Q: The target is the retrotransposon gag domain-containing protein from Bdelloidea, and the binder is a 94-residue minibinder.

Target sequence: MQEMEMNSMEIRQLHLSRKEVMKKISELSGESNETDIDEWLFGLNNLFSLMKLKDETKILEIMSKLTGPALRWYQENLRSFINWNDAEKALRDRFKEFRSD

Starting binder sequence: SDDADDADEALKAFLYRFYNLIYKRYQKFKKKLEEGEDDDDDDDEVYYGGYDLEDIVDFLEETMDQMGEAAKNNDYAALIDAFLEASYIIDELD

Predicted starting complex, target first:
């Protein structure tokens, strides 16, 4: 398969399209009636895989998807995230409490 | 409070480390571009991973400038966005 050749305009358009797709994932503030954290992470992980993102970029992306107290909490814990699995587990543990039945 | 200061310091440390990674990759690409420009023909394009290498270098320079501007303006959203734009292309090429 031949590699795609791209100029500067095409690079920018591709990145804009990626950003538009990422915007479809809702922002989380940590309130109890928000999106199910497992569904939220499932959508993000699918996009991360499609975009071939590395762990550091995945950790960084989360900072664009959190607001308010959730964002502050995430920033406070950044030093503990060695890889994406660490951050993913922390997110599940933090926000699963808001959906207990 | 001390917790707010800790979060700010953790964020700064993370972004500083990330910037250094981006800058090192930028320098690697720029060196490759210079090695490919030994040819006399200015119309020759150097490609890396299917991208015009000069365009990669220009894009990274622009995003690093945007990082600096966002930091000066205390614009968190613009700052994170600039880091993401640089890291998307670096990740694709690694």
């Amino acid at each position: 398969m031949q590699e795609m050749e791209m100029n500067s305009m095409e690079i920018r358009q591709l990145h804009l399209s990626r950003k538009e797709v990422m915007k479809k994932i809702s922002e989380l503030s940590g309130e109890s009636n928000e999106t199910d954290i497992d569904e939220w992470l499932f959508g993000l992980n699918n996009l991360f895989s499609l975009m071939k993102l590395k762990d550091e970029t995945k950790i960084l992306e989360i900072m664009s998807k959190l607001t308010g107290p959730a964002l502050r909490w995430y920033q406070e814990n950044l030093r503990s995230f060695i890889n994406w699995n660490d951050a993913e587990k922390a997110l599940r543990d933090r926000f699963k409490e808001f959906r207990s039945d | 409070s001390d917790d707010a200061d800790d979060a700010d310091e953790a964020l700064k440390a993370f972004l500083y480390r990330f910037y250094n990674l981006i800058y090192k990759r930028y320098q690697k690409f720029k060196k490759k571009l210079e090695e490919g420009e030994d040819d006399d023909d200015d119309d020759d394009e150097v490609y890396y991973g299917g991208y015009d290498l000069e365009d990669i270098v220009d894009f990274l320079e622009e995003t690093m400038d945007q990082m600096g501007e966002a930091a000066k303006n205390n614009d968190y959203a613009a700052l994170i966005d600039a880091f993401l734009e640089a890291s998307y292309i670096i990740d694709e090429l690694d």

Structures and binding effects alike are computed here; none of them has been measured in a laboratory.

Q: The first mutant is D8A + F59L + E85R + Y88F. In the starting binder, Asp8 pairs with the target's Arg72, Phe59 touches Ile11 and His15, Glu85 pairs with Lys19, and Tyr88 contacts Met51, Leu53 and Thr57 and hydrogen-bonds to Glu61. Does this help or harm binding?

A: It harms it, and the predicted drop is large. Ala8 has no lasting contact, Leu59 shifts to Ser8, Ile11 and Arg12, Arg85 rests on His15, and Phe88 moves to Ile11, Leu14, His15 and Arg18. Arg85 probably hurts by adding positive charge near Lys19, though four swaps came together. The start remains the best design so far.

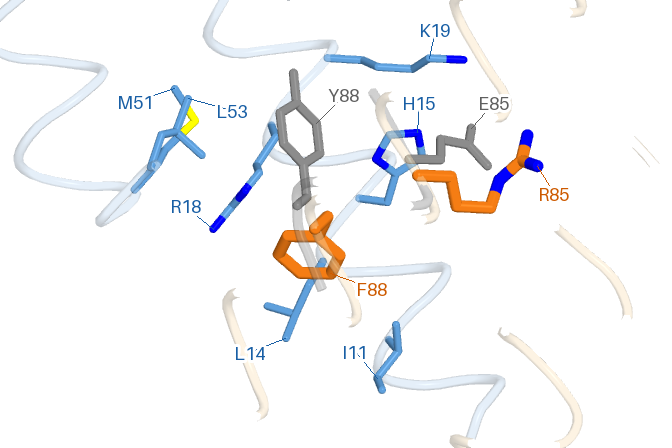
Y88F and E85R, with old side chains in gray, new ones in orange and target residues including His15, Arg18 and Lys19 in blue. Throughout, dashed lines are the polar contacts of just the one model drawn; some don't hold up in repeat predictions, and the text doesn't count them.

Q: Next, A7M + L11A + A13E + S87T. Ala7 touches the target's Arg72, Gln75 and Glu76; Leu11 touches Met63 and Leu78; Ala13 only grazes Arg79; Ser87 sits against Thr57. Can this set be regarded as beneficial?

A: Yes, it is predicted to be beneficial, by a plain margin. Met7 brushes Met63 and Gln75, Ala11 rests on Gln75, Thr87 stays on Thr57, and Glu13 forms a salt bridge with Arg79. That new charge pair is a likely contributor, but the four swaps aren't separated. All four carry forward.

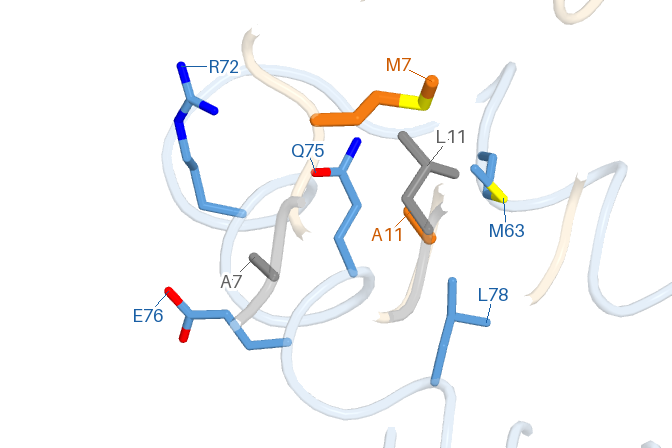
L11A and A7M beside target residues Met63, Gln75 and Leu78.

Q: Now A10G + F18L. Ala10 lies against the target's Arg79, and Phe18 against Glu56 and Leu60. Worth it?

A: Probably not; binding is predicted to fall a long way. The model can't place this mutant reliably, so there are no new contacts to read and nothing to show which swap is responsible. The best design so far stands.

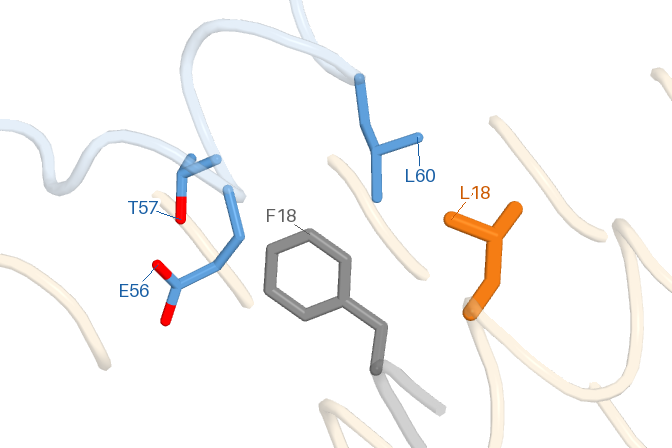
F18L beside target residues Glu56, Thr57 and Leu60.

Q: D8H + A10L + E13K + E62D. Asp8 touches the target's Gln75 and Glu76, with a backbone hydrogen bond to Gln75. Ala10 touches Arg79, while Glu13 and Glu62 pair with Arg79 and Arg12. Is this mutant a worse binder than the best design so far?

A: Yes, it is predicted to bind worse. His8 and Asp62 make no steady contact, Leu10 just grazes Gln75 and Glu76, and Lys13 now faces Arg79. Swapping attraction for repulsion there is a probable cost, though not the only candidate. None of these swaps is kept.

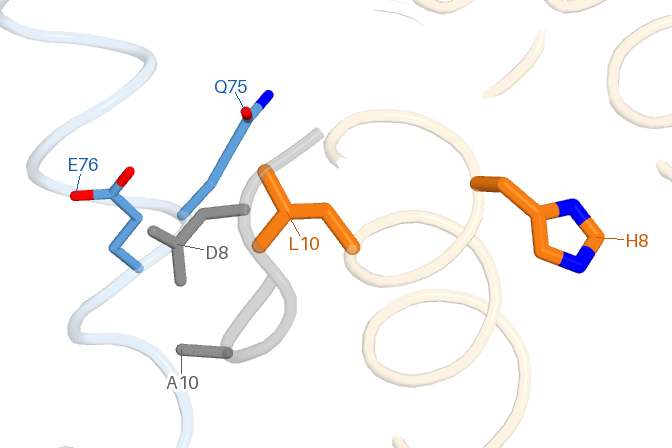
D8H and A10L near target residues Gln75 and Glu76, with the old binder laid onto the new pose.

Q: M7L + F18N + I89T + D91E. Met7 grazes the target's Met63 and Gln75, Phe18 touches Glu56 and Leu60, and Ile89 grazes Ile11 and His15. Asp91 touches Leu53 and Lys54 and hydrogen-bonds to Thr57 and the backbone of Lys54. In which direction does this push binding?

A: Nowhere, by the prediction; it stays about level. Leu7 and Asn18 keep only faint contacts, with Gln75 and Glu56. Thr89 touches Ile11 and hydrogen-bonds to His15, and Glu91 keeps both of Asp91's hydrogen bonds. Those polar links may offset what Phe18 gave up. The best design so far is unchanged.

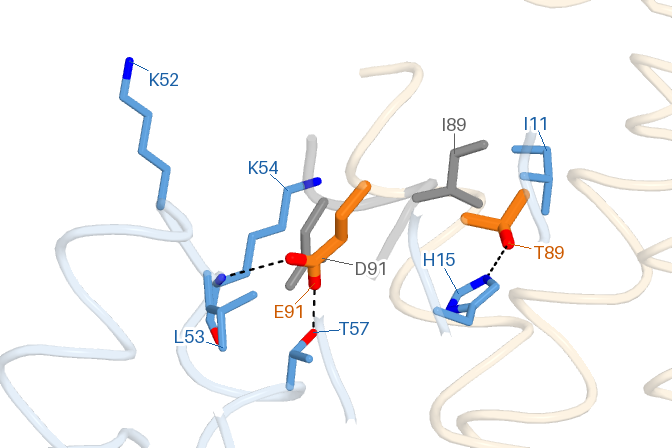
D91E and I89T beside target residues His15, Lys54 and Thr57.

Q: A10S + L84V. Ala10 touches the target's Arg79; Leu84 touches Leu60 and Glu61. Up, down, or flat?

A: Flat, as predicted. Ser10 still touches Arg79, and Val84 still touches Leu60 and Glu61. Both swaps are small in size, which probably explains why so little moves. Neither is carried forward.

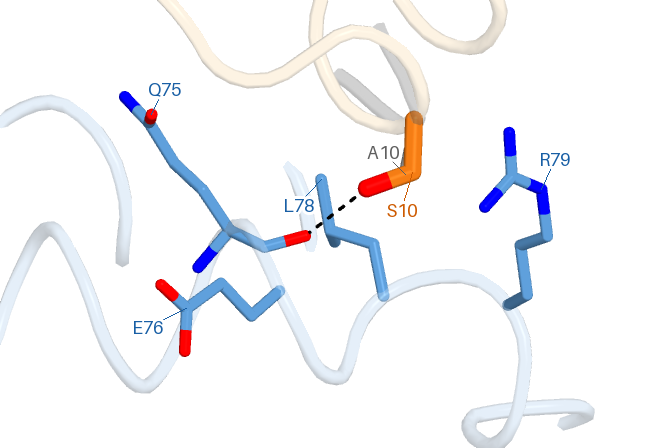
A10S beside target residues Gln75, Leu78 and Arg79.

Q: D52V + E62R + L84F + E92M. Asp52 has no steady contact with the target, Glu62 pairs with its Arg12, Leu84 touches Leu60 and Glu61, and Glu92 pairs with Arg18. Help or harm?

A: Harm, with a large predicted loss. The model finds no trustworthy placement, so new contacts can't be described. Two acids that faced target arginines are gone, one replaced by a positive charge, and that is a reasonable suspect within a set of four. The best design so far holds.

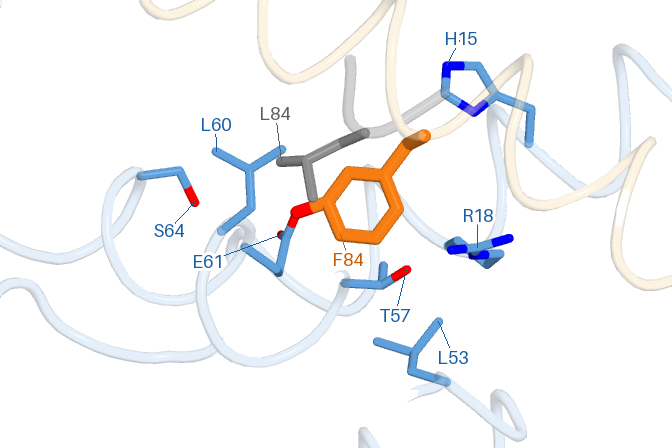
L84F beside target residues Leu60, Glu61 and Ser64.

Q: L15F + Y51W + E62L + D91S. Leu15 grazes the target's Leu60, Tyr51 touches Ile11, and Glu62 pairs with Arg12. Asp91 touches Leu53 and Lys54 and hydrogen-bonds to Thr57 and Lys54's backbone. Beneficial?

A: No, it is predicted to be strongly detrimental. Phe15 gains Leu60 and Met63, and Trp51 reaches Met6, Ile11 and Leu14, but Leu62 and Ser91 merely graze Arg12 and Lys54. The added aromatic contact probably doesn't repay the lost polar links. Nothing is kept.

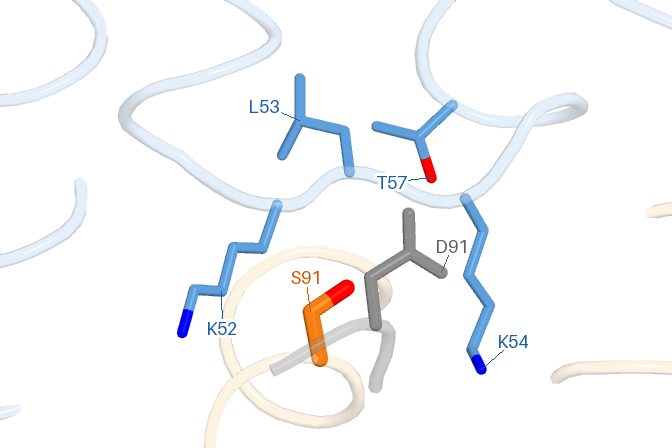
D91S beside target residues Leu53, Lys54 and Thr57.

Q: F14I + F18L. Phe14 touches the target's Ile59, Leu60, Met63 and Leu78; Phe18 touches Glu56 and Leu60. Worth it?

A: Probably not; a large fall in binding is predicted. Again the mutant has no dependable pose. Isoleucine is smaller than phenylalanine and may fill the greasy patch around position 14 less well, but the two swaps can't be told apart here. The best design so far stays.

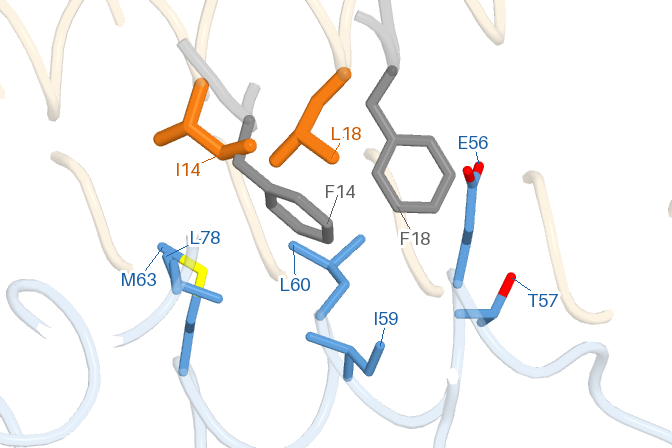
F14I and F18L beside target residues Leu60, Met63 and Leu78, with the mutant laid onto the earlier design's pose.

Q: D8K + D91N. Asp8 touches the target's Gln75 and Glu76, and its backbone hydrogen-bonds to Gln75. Asp91 touches Leu53 and Lys54 and hydrogen-bonds to Thr57 and Lys54's backbone. Is this a worse binder than the best design so far?

A: Yes, much worse by the prediction. No reliable pose emerges, so the contacts don't settle why. Asparagine lacks the negative charge that suits Lys54, which may matter, but D8K could equally be at fault. Both swaps are dropped.

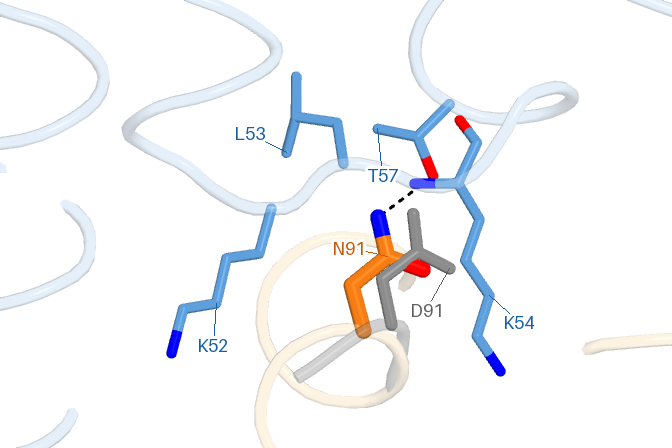
D91N beside target residues Leu53, Lys54 and Thr57.

Q: A11H + F18R + L84W + I89L. Ala11 touches the target's Gln75, Phe18 touches Glu56 and Leu60, Leu84 touches Leu60 and Glu61, and Ile89 grazes Ile11 and His15. Which direction?

A: Downward, and steeply, in the prediction. The binder can't be placed with confidence. Tryptophan may be too bulky for position 84, though any of the four could be to blame. The best design so far is untouched.

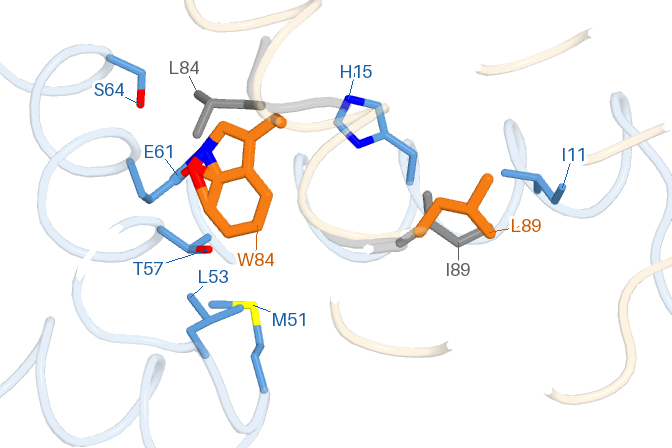
L84W and I89L beside target residues Ile11, His15 and Glu61.

Q: F14I + L15G. Phe14 touches the target's Ile59, Leu60, Met63 and Leu78; Leu15 only grazes Leu60. Up, down, or flat?

A: Down, by a large predicted margin. Ile14 keeps Met63 alone, Gly15 touches nothing steadily, and Asp8 loses its contacts with Gln75. The shrunken greasy contact is the likely reason, with the two swaps still unseparated. Neither is kept.

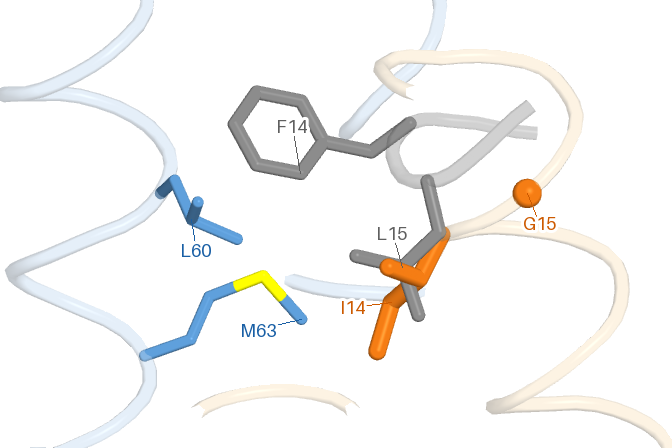
F14I and L15G beside target residues Leu60 and Met63, with the old binder laid onto the new pose.

Q: F59Y + E85A. Phe59 touches the target's Ile11 and His15, and Glu85 forms a salt bridge with Lys19. Help or harm?

A: It helps; a plain gain is predicted. Tyr59 touches Ile11 and Arg12, and Ala85 rests on His15. Binder Asp81 now hydrogen-bonds to His15 and sits closer against Lys19, so it may cover for the lost Glu85 pair. Both swaps join the best design so far.

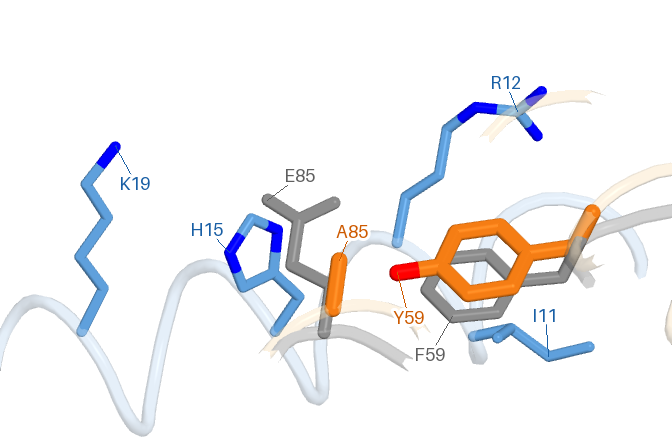
F59Y and E85A beside target residues Ile11, Arg12, His15 and Lys19.

Q: D55A + A71Y, on that new best. Asp55 touches the target's Ser8; Ala71 touches nothing steadily. Beneficial?

A: No, it is predicted to be inconsequential. Ala55 grazes Met4, Asn7, Ser8 and Ile11, and Tyr71 still has no target contact. Position 71 probably lies too far from the target to matter much. The best design so far remains.

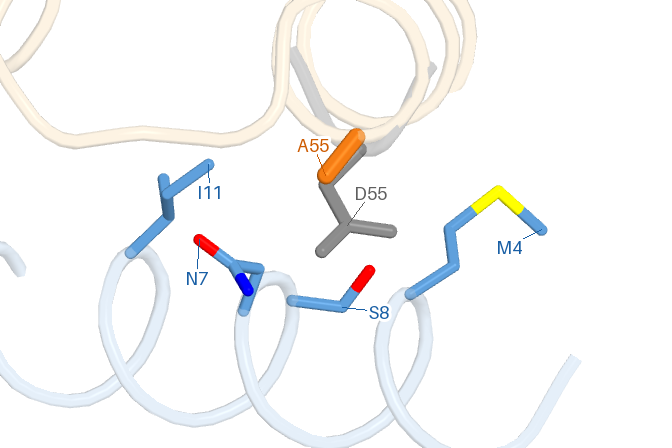
D55A beside target residues Met4, Asn7, Ser8 and Ile11.

Q: M7Q + E13S. Met7 touches the target's Gln75, and Glu13 pairs with Arg79. Worth it?

A: Probably not; binding is predicted to fall. Gln7 moves to Arg72 and Glu76, Ser13 only grazes Arg79, and Asp8 loses its link to Gln75. The missing charge pair at Arg79 is a likely cause, but M7Q isn't cleared. Neither swap stays.

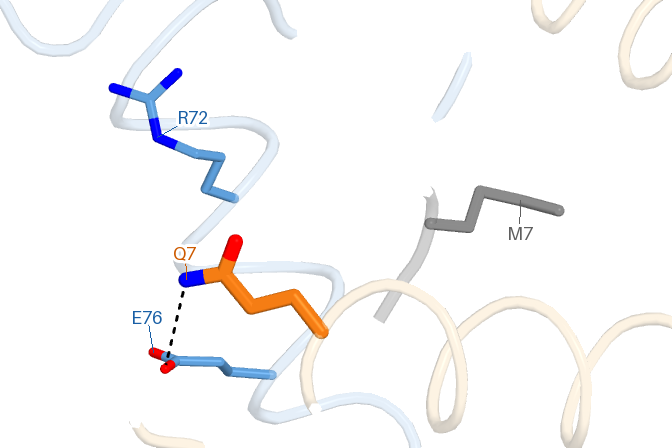
M7Q beside target residues Arg72 and Glu76, with the old binder laid onto the new pose.

Q: F83Y + E92Q. Phe83 grazes the target's Leu60. Glu92 touches Leu14 and Arg18, pairs with Arg18, and hydrogen-bonds through its backbone to Lys52. A worse binder than the best design so far?

A: Yes, it is predicted to bind worse. Tyr83 still grazes Leu60, and Gln92 keeps everything except the salt bridge. Losing that charge is the probable reason, though F83Y came along too. The best design so far is unchanged.

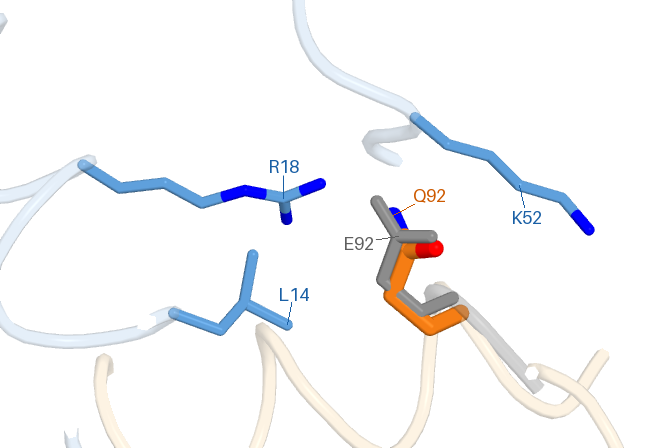
E92Q beside target residues Leu14, Arg18 and Lys52.

Q: F18V + Y23K. Phe18 touches the target's Glu56, Thr57 and Leu60; Tyr23 has no steady contact. Which direction?

A: Neither; the prediction stays level. Val18 keeps only Glu56, and Lys23 touches nothing. Binder Leu15 and Thr87 pick up Met63 and Leu60, which may make up the difference. Neither swap is adopted.

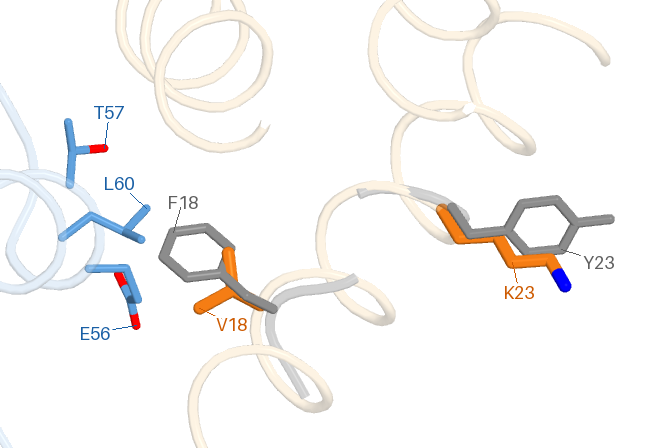
F18V and Y23K beside target residues Glu56, Thr57 and Leu60.

Q: Last, F18Y + E45F + Y51K + I89W. Phe18 touches the target's Glu56, Thr57 and Leu60, Glu45 grazes Met4, Tyr51 touches Glu10 and Ile11, and Ile89 touches Ile11 and Leu14. Up, down, or flat?

A: Down, by a wide predicted margin. Tyr18 gains a hydrogen bond to Thr57 and Trp89 keeps its contacts, but Phe45 and Lys51 hold nothing steadily. Losing Tyr51's contact may contribute; the four swaps can't be untangled.

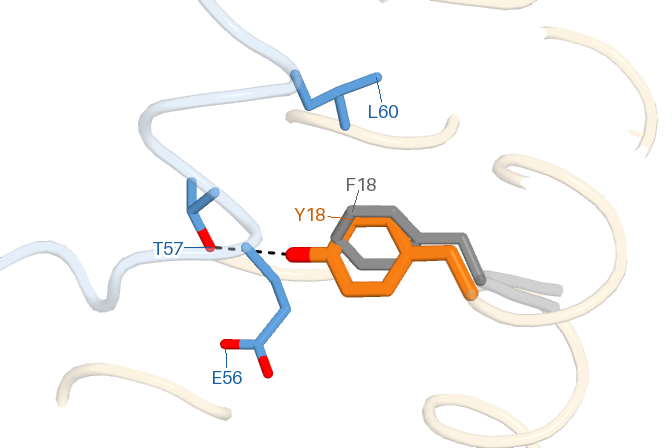
F18Y beside target residues Glu56, Thr57 and Leu60.

Q: Which design finishes as the best?

A: The one carrying A7M + L11A + A13E + S87T and F59Y + E85A, predicted to bind better than the start.

Final binder sequence: SDDADDMDEAAKEFLYRFYNLIYKRYQKFKKKLEEGEDDDDDDDEVYYGGYDLEDIVDYLEETMDQMGEAAKNNDYAALIDAFLAATYIIDELD

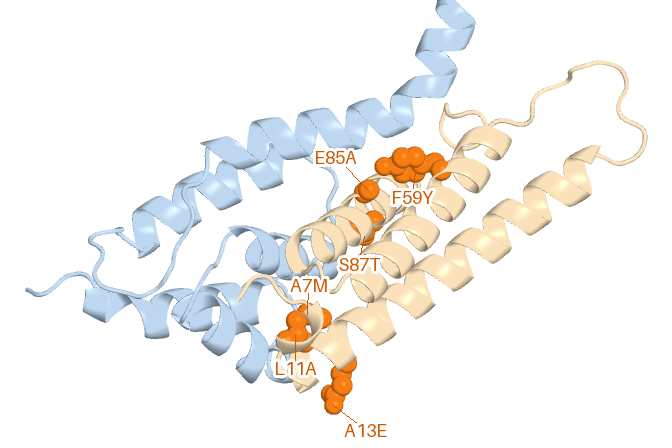
The whole final complex, target in pale blue and binder in pale orange, with side chains that differ from the start as orange spheres.

Q: So what does this target want from a binder?

A: The predictions favor a greasy center edged with acids. Phe14 covers the target's Ile59, Leu60, Met63 and Leu78, and both mutants with isoleucine there fall far. Position 84 wants a modest greasy side chain: valine holds level, while phenylalanine and tryptophan appear only in sets that fail. Position 18 is more forgiving, since asparagine and valine both occur in level mutants.

Around that center, acids suit the target's basic residues: Glu13 for Arg79, Glu62 for Arg12, Glu92 for Arg18, and Asp91 for Lys54. Glutamate also works at 91, but every set that removes the charge at any of these four positions loses. Not every acid is needed: Glu85 gives way to alanine in a winning pair, with Asp81 still on Lys19, and Asp55 to alanine in a level one.

Avoid positive charge facing those basic residues, and don't count on extra aromatic bulk to replace lost polar links. Most swaps were tested in company, so these are leanings, not verdicts on single residues.